# Designing a minibinder for a glycine cleavage system repressor

The target is a bacterial glycine cleavage system transcriptional repressor.

Target sequence: MQNLLVISALGDDRPGIVDELTQAVADCGCNVSESRMSVLGGEFAIILLLSGNWGAVAKLEAQLPKLQSQMGLLLTSKRTEQREFKRQMIAYEVEVVAMDHPGIVRDISGFFSSRQINIENLQTSNYAAAHTGAPMFAMQMNISIPADLSIGSLRGEFMDLCDELNLDAMLAPIK

Starting binder sequence: SSTREEAEEMFEAIFEFLDNIDGDEIEAPIYDPDGKPVKIIIRGDNAWLIFEDGSVMYYRRKRR

Here is the predicted structure of the unmutated complex.
Amino acid sequence: MQNLLVISALGDDRPGIVDELTQAVADCGCNVSESRMSVLGGEFAIILLLSGNWGAVAKLEAQLPKLQSQMGLLLTSKRTEQREFKRQMIAYEVEVVAMDHPGIVRDISGFFSSRQINIENLQTSNYAAAHTGAPMFAMQMNISIPADLSIGSLRGEFMDLCDELNLDAMLAPIK
Amino acid sequence: SSTREEAEEMFEAIFEFLDNIDGDEIEAPIYDPDGKPVKIIIRGDNAWLIFEDGSVMYYRRKRR
């Protein structure tokens, strides 16, 4: 019987940390099925989706406090299950570029959440415009849209919002 | 039962983990097969699972 566990880890970035963490996972008999990792500022952050039988996952859960001490990481975990969709979902990508100002992420994420559209992944960055030095903001999202939802209506509403907020945006299916 | 046997195998593996790090105790939350929280406690050669209803499963490490 397959059990799923999500683990998050946060701490100082150093060589070998991913290897140490994934070795501890493997030693318990768990498999890593998904992972996301970033270095942000001076910190290392990773999220792992793990699978195993009940005993393997329980062993890892029991070891987490000691692993946290040994590795110098903040470790948390949560049991989870495979997602079930009542409707067929289609993956879309969203890109936004604008002069940076507060609230861009909130406004865009609010647009999708008010329509019950799940945000699967979100990344942002700031940079200086090449010729003017103006502070710029870039955002990329992956979202899941029910196949029976009118994409034409959604796209129109999204583009109207972005025009109103002076954002340069794109919404397209992922291929 | 097979559930008790799985728990005993888990305990023995945790005892081996503790040996490898020169540790002798654990106190941690884990979850039972139904996803309900259970506290695992290990001290020396002794292990306990404390369930939400207050019941306790005890296990003593096997000698080798």

All structures and binding outcomes here are a computer model's predictions, not measurements.

## 1. What does Y31R do in the binder's first strand?

Result: Y31R is predicted to boost binding, and this variant becomes the baseline. The starting design cannot be placed reliably on the target, so there are no earlier contacts to compare. R31 makes backbone hydrogen bonds to target W54 and E61 and rests against target R79. Backbone bonds do not require arginine, but its positive charge may suit the acidic E61.

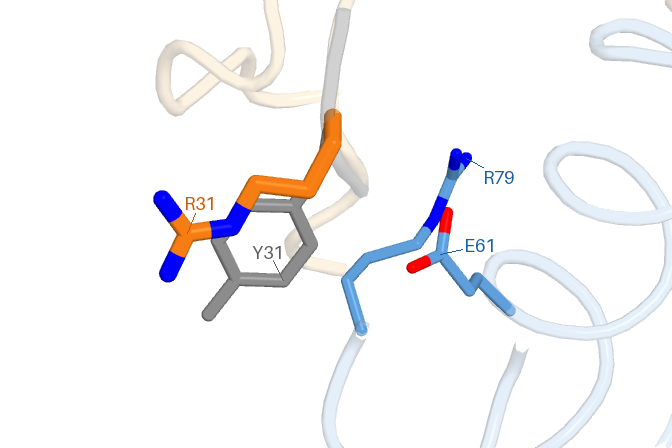
Y31R beside target E61 and R79, with the old side chain in gray, the new one in orange and target residues in blue. In every panel, a dashed line is a polar contact in that particular model; the text counts only contacts that most of the models share.

## 2. How does E6W fare in the first helix?

Result: Predicted affinity falls sharply with E6W, so E6 stays. The glutamate lies against target W54, whereas the variant has no dependable binding position. Two tryptophans can stack favorably, but there may be too little room here for a second large ring.

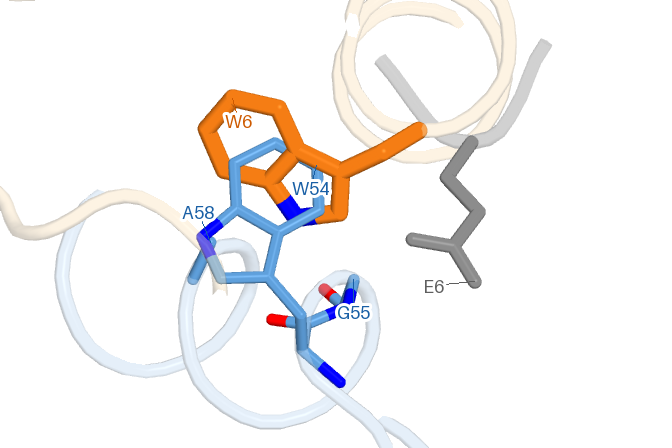
E6W overlaid on the baseline pose, with target W54, G55 and A58.

## 3. What happens with M10L in the first helix?

Result: M10L leaves predicted affinity about level, and the baseline keeps M10. Both side chains touch target W54, A58 and K59, suggesting that either hydrophobic residue can fill this spot. Nearby, binder I14 shifts from target K59 to A62, and binder A7 loses contact with target W54.

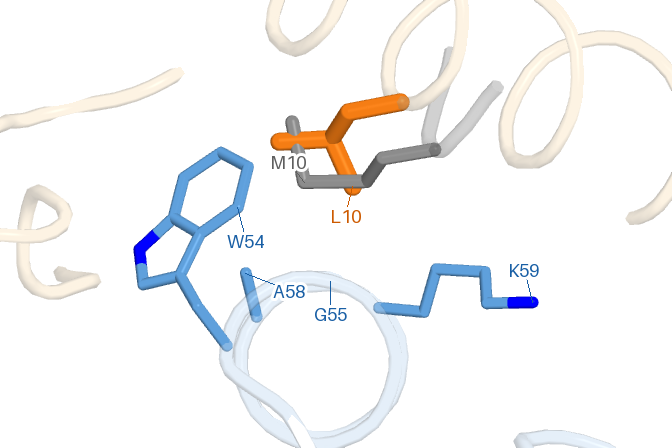
M10L with target W54, G55, A58 and K59.

## 4. What comes of pairing I14P and F17V in the first helix?

Result: The I14P and F17V variant is far inferior by the score and is set aside. In the baseline, I14 meets target K59 and F17 covers target Q63, K66 and L67; the variant's placement is uncertain. Proline can disrupt a helix and valine offers much less surface than phenylalanine, so either change could be responsible.

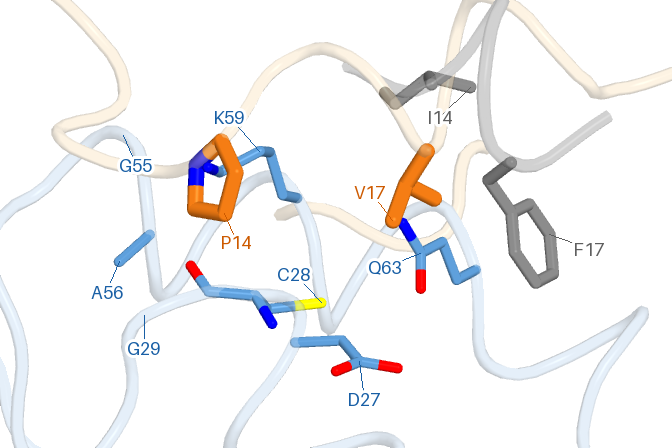
I14P and F17V overlaid on the baseline pose, with target residues including G55, A56, K59 and Q63.

## 5. How does the loop change P33A affect the binder?

Result: P33A is predicted to diminish binding and is not kept. Proline sits against target W54, but with alanine the model finds no convincing complex. The smaller side chain probably gives the tryptophan ring less surface to lean on.

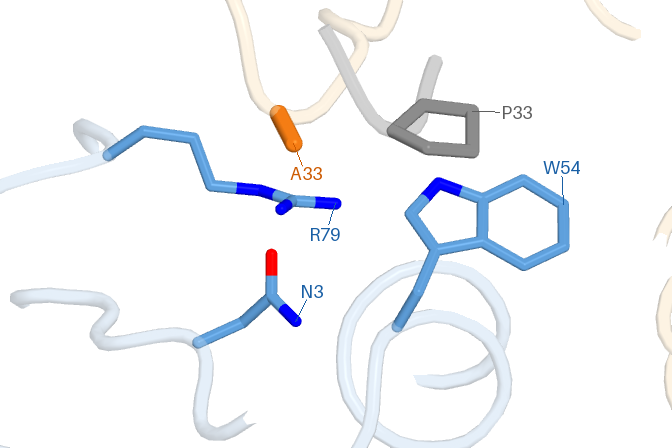
P33A overlaid on the baseline pose, with target N3, W54 and R79.

## 6. What is the effect of I30R in the first strand?

Result: With I30R, predicted affinity falls steeply, and the baseline stands. I30 nestles against target E61 and A62, while the arginine variant has no clear docking position. Although E61 offers an opposite charge, this site seems to need a compact nonpolar side chain.

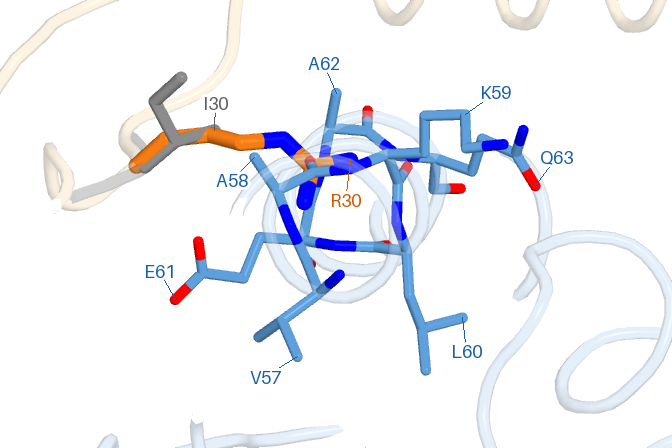
I30R overlaid on the baseline pose, with target residues V57 through Q63.

## 7. How do T3D and E6W behave together in the first helix?

Result: T3D with E6W is inferior by the score, so neither is adopted. Binder T3 only grazes target W54 and E6 rests on it; the variant's contacts cannot be assigned. The loss is smaller than with E6W alone, hinting that D3 softens it, though the contacts do not show how.

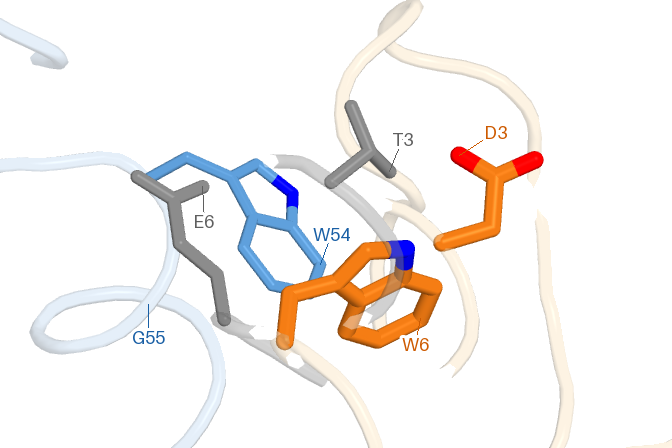
T3D and E6W with target W54 and G55.

## 8. What follows from G23D in a loop and I26L in the first strand?

Result: Predicted affinity rises greatly with G23D and I26L, and both join Y31R in the baseline. G23 has no consistent contact with the target, but D23 forms a salt bridge with target K66. Position 26 meanwhile moves its contact from target K66 to A62. The charge pair and leucine's fit against the small alanine are both plausible contributors, and neither change is tested alone.

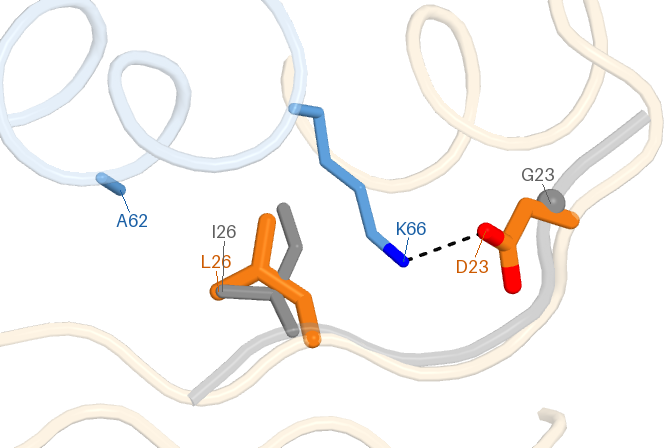
G23D and I26L with target A62 and K66.

## 9. What if R31Y returns tyrosine to the first strand?

Result: R31Y is predicted to diminish binding, so arginine remains. Tyrosine preserves the backbone hydrogen bonds to target W54 and E61 and the contact with target R79, and even adds a backbone bond to R79. The contacts therefore do not explain the loss, although it agrees with the first variant's preference for arginine.

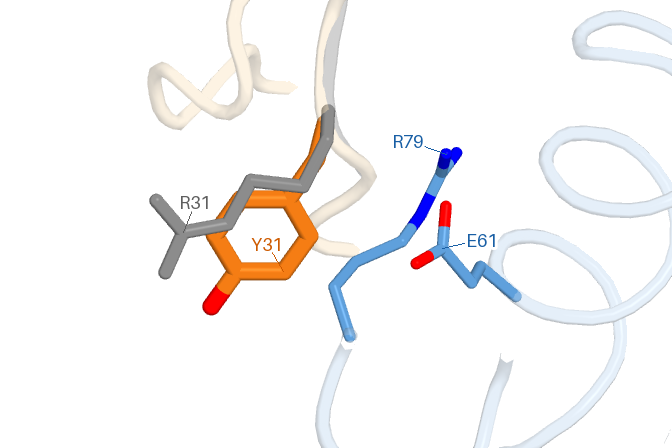
R31Y with target E61 and R79.

## 10. How does the first strand respond to A28M?

Result: By the score, A28M is far inferior, and it is dropped. Alanine fits against A62 and P65 on a target helix, whereas the methionine variant cannot be positioned with confidence. The two chains probably approach too closely here for a long side chain.

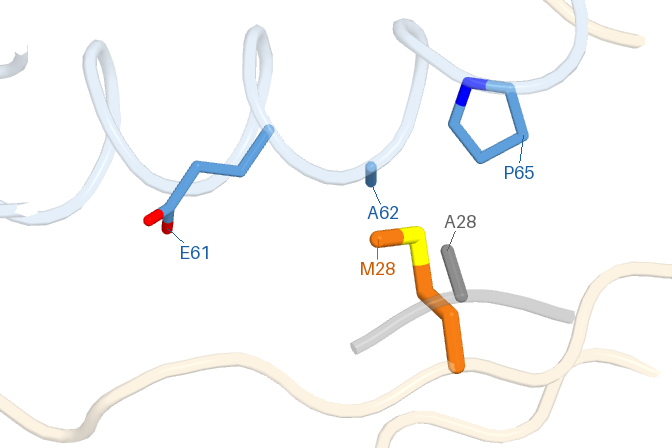
A28M with target E61, A62 and P65.

## 11. What do the neighboring strand changes I30V and R31L do?

Result: Together, I30V and R31L are predicted to diminish binding greatly, and the baseline is unchanged. Beforehand, I30 touches target E61 and A62, while R31 bonds to target W54 and E61 and lies along R79. No reliable arrangement emerges afterward. Valine trims nonpolar surface and leucine removes a charge, but their effects cannot be separated.

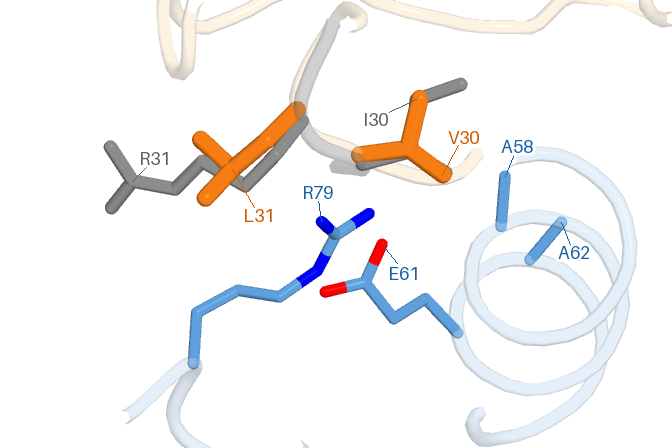
I30V and R31L with target A58, E61, A62 and R79.

## 12. Where does M10E in the first helix lead?

Result: M10E brings a large fall in predicted affinity and is rejected. Methionine lies among target W54, A58 and K59, but glutamate leaves the complex poorly defined. Since leucine is tolerated in an earlier baseline, the likely problem is burying a charge in a hydrophobic contact, even with a lysine close by.

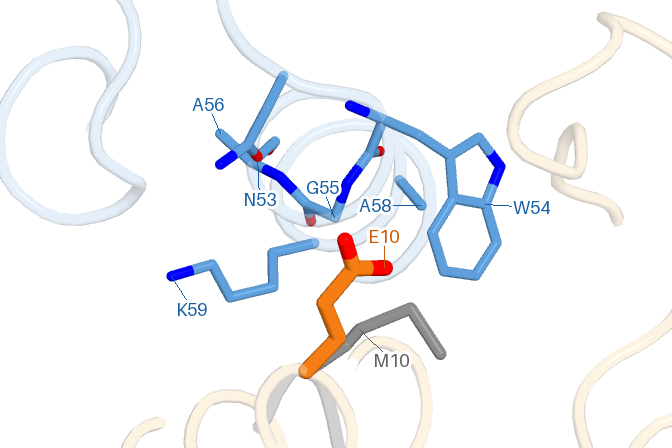
M10E overlaid on the baseline pose, with target residues including W54, A58 and K59.

## 13. How does F17L in the first helix combine with P33A in a loop?

Result: The F17L and P33A variant is much inferior by the score and is not carried forward. F17 spans target Q63, K66 and L67, and P33 meets target W54; with both replaced, the binding position is unresolved. P33A is already unfavorable alone in an earlier baseline. Losing the aromatic ring may add to the cost, but F17L is not isolated.

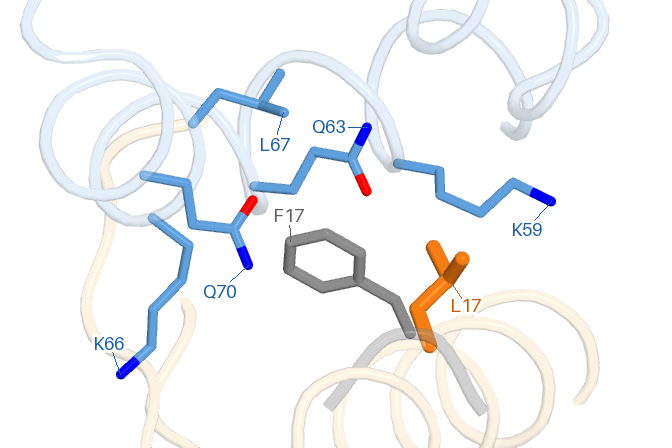
F17L with target K59, Q63, K66, L67 and Q70.

## 14. What does I30L do in the first strand?

Result: I30L is predicted to diminish binding severely, so I30 is retained. Leucine still reaches target E61 but loses target A62. Elsewhere, binder M10 parts from target W54, binder I14 from target K59, and binder R31 loses its backbone hydrogen bond to target E61. Because the two side chains are the same size, isoleucine's branching near the backbone appears to help seat both strand and helix.

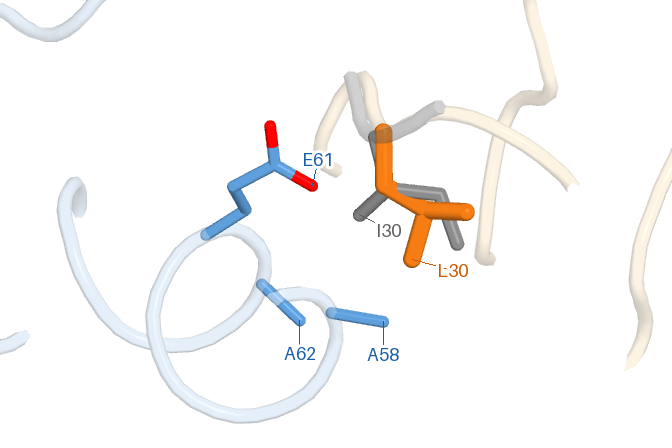
I30L with target A58, E61 and A62.

## 15. How does the loop change P33W fare?

Result: P33W is superior by the score and enters the baseline. Tryptophan contacts target W54, just as proline does. Its broad ring probably covers that partner more fully, an interpretation that also fits the loss with the small alanine.

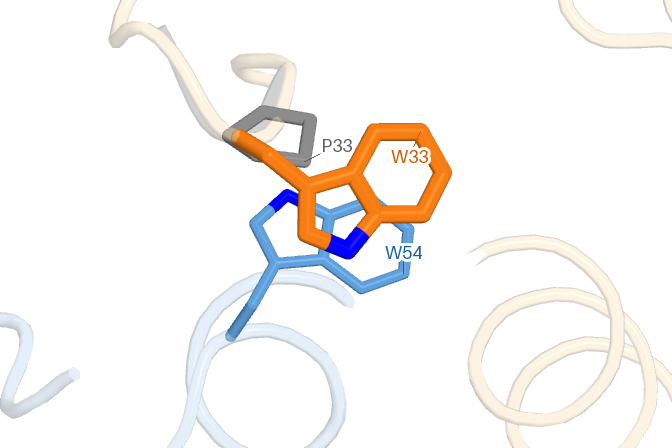
P33W with target W54.

## 16. What happens when A13Q accompanies L18Y in the first helix?

Result: Predicted affinity falls a long way with A13Q and L18Y, and both are discarded. A13 sits against target K59 and L18 against target K66, while the variant yields no trustworthy interface. Each replacement is larger and more polar and might crowd a lysine, but neither can be singled out.

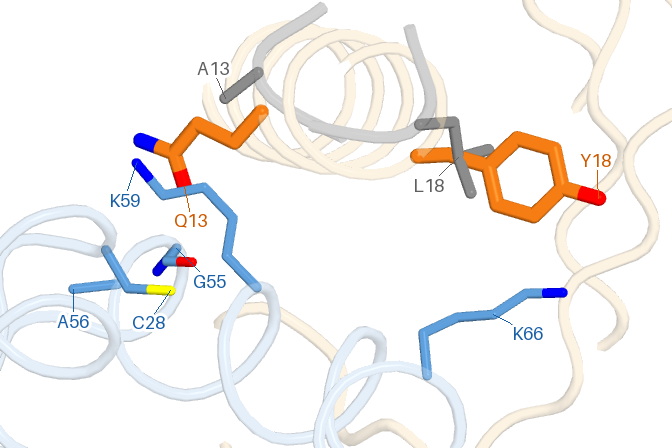
A13Q and L18Y overlaid on the baseline pose, with target residues including K59 and K66.

## 17. What is the effect of R31D in the first strand?

Result: R31D is predicted to diminish binding sharply, and R31 stays. In this baseline, arginine has a backbone hydrogen bond to target W54 and leans on target R79; the aspartate variant has no settled placement. Aspartate could in principle pair with R79, but it is short, is poorly suited to strands and may be repelled by target E61.

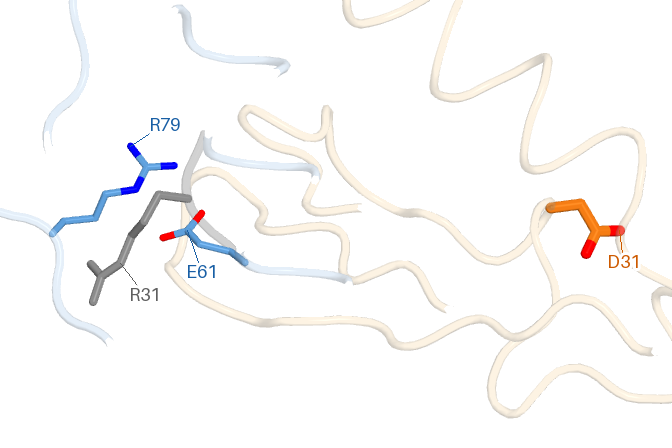
R31D with target E61 and R79.

## Which design comes out on top?

The best design is variant 15, which carries Y31R, G23D, I26L and P33W. It is far superior to the start by the score, and its interface is predicted with confidence.

Final binder sequence: SSTREEAEEMFEAIFEFLDNIDDDELEAPIRDWDGKPVKIIIRGDNAWLIFEDGSVMYYRRKRR

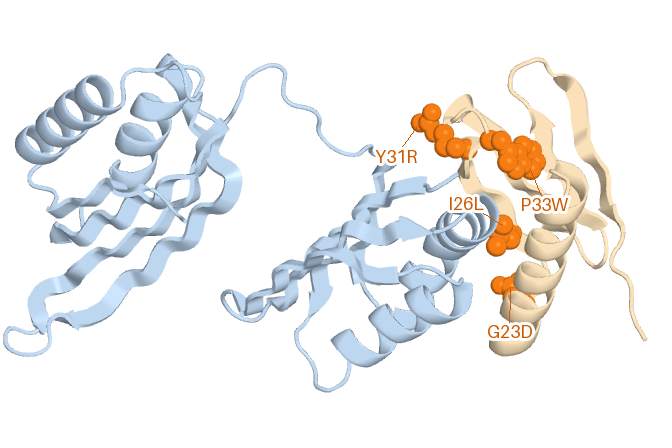
The whole final complex, with the target in pale blue, the binder in pale orange and side chains that differ from the start as orange spheres.

## What does this target want from a binder?

The predictions favor nonpolar cover around target W54. Binder position 10 accepts methionine or leucine, and position 33 does best with tryptophan among the residues tried. Binder E6 and A7 complete this patch.

Along the target's helical surface, they favor a close fit in shape. Binder A13 and I14 meet target K59, while the aromatic F17 spans target Q63, K66 and L67, although these positions are changed only in pairs. Binder L26, A28, I30 and I40 surround target A62, with a small residue preferred at 28 and isoleucine at 30.

The favored polar arrangement has arginine at binder position 31, beside target R79 and with a backbone bond to target W54. It also has aspartate at 23, introduced together with leucine at 26, pairing with target K66. That lysine takes a backbone hydrogen bond from binder E25 as well, and is flanked by binder L18, I21 and L26.

The predictions argue against charge at the nonpolar positions 10 and 30, extra bulk at 6 and 28, leucine at 30, tyrosine or aspartate at 31, and alanine at 33. With less certainty, they also discourage proline at 14, a smaller side chain at 17, and larger polar residues at 13 and 18.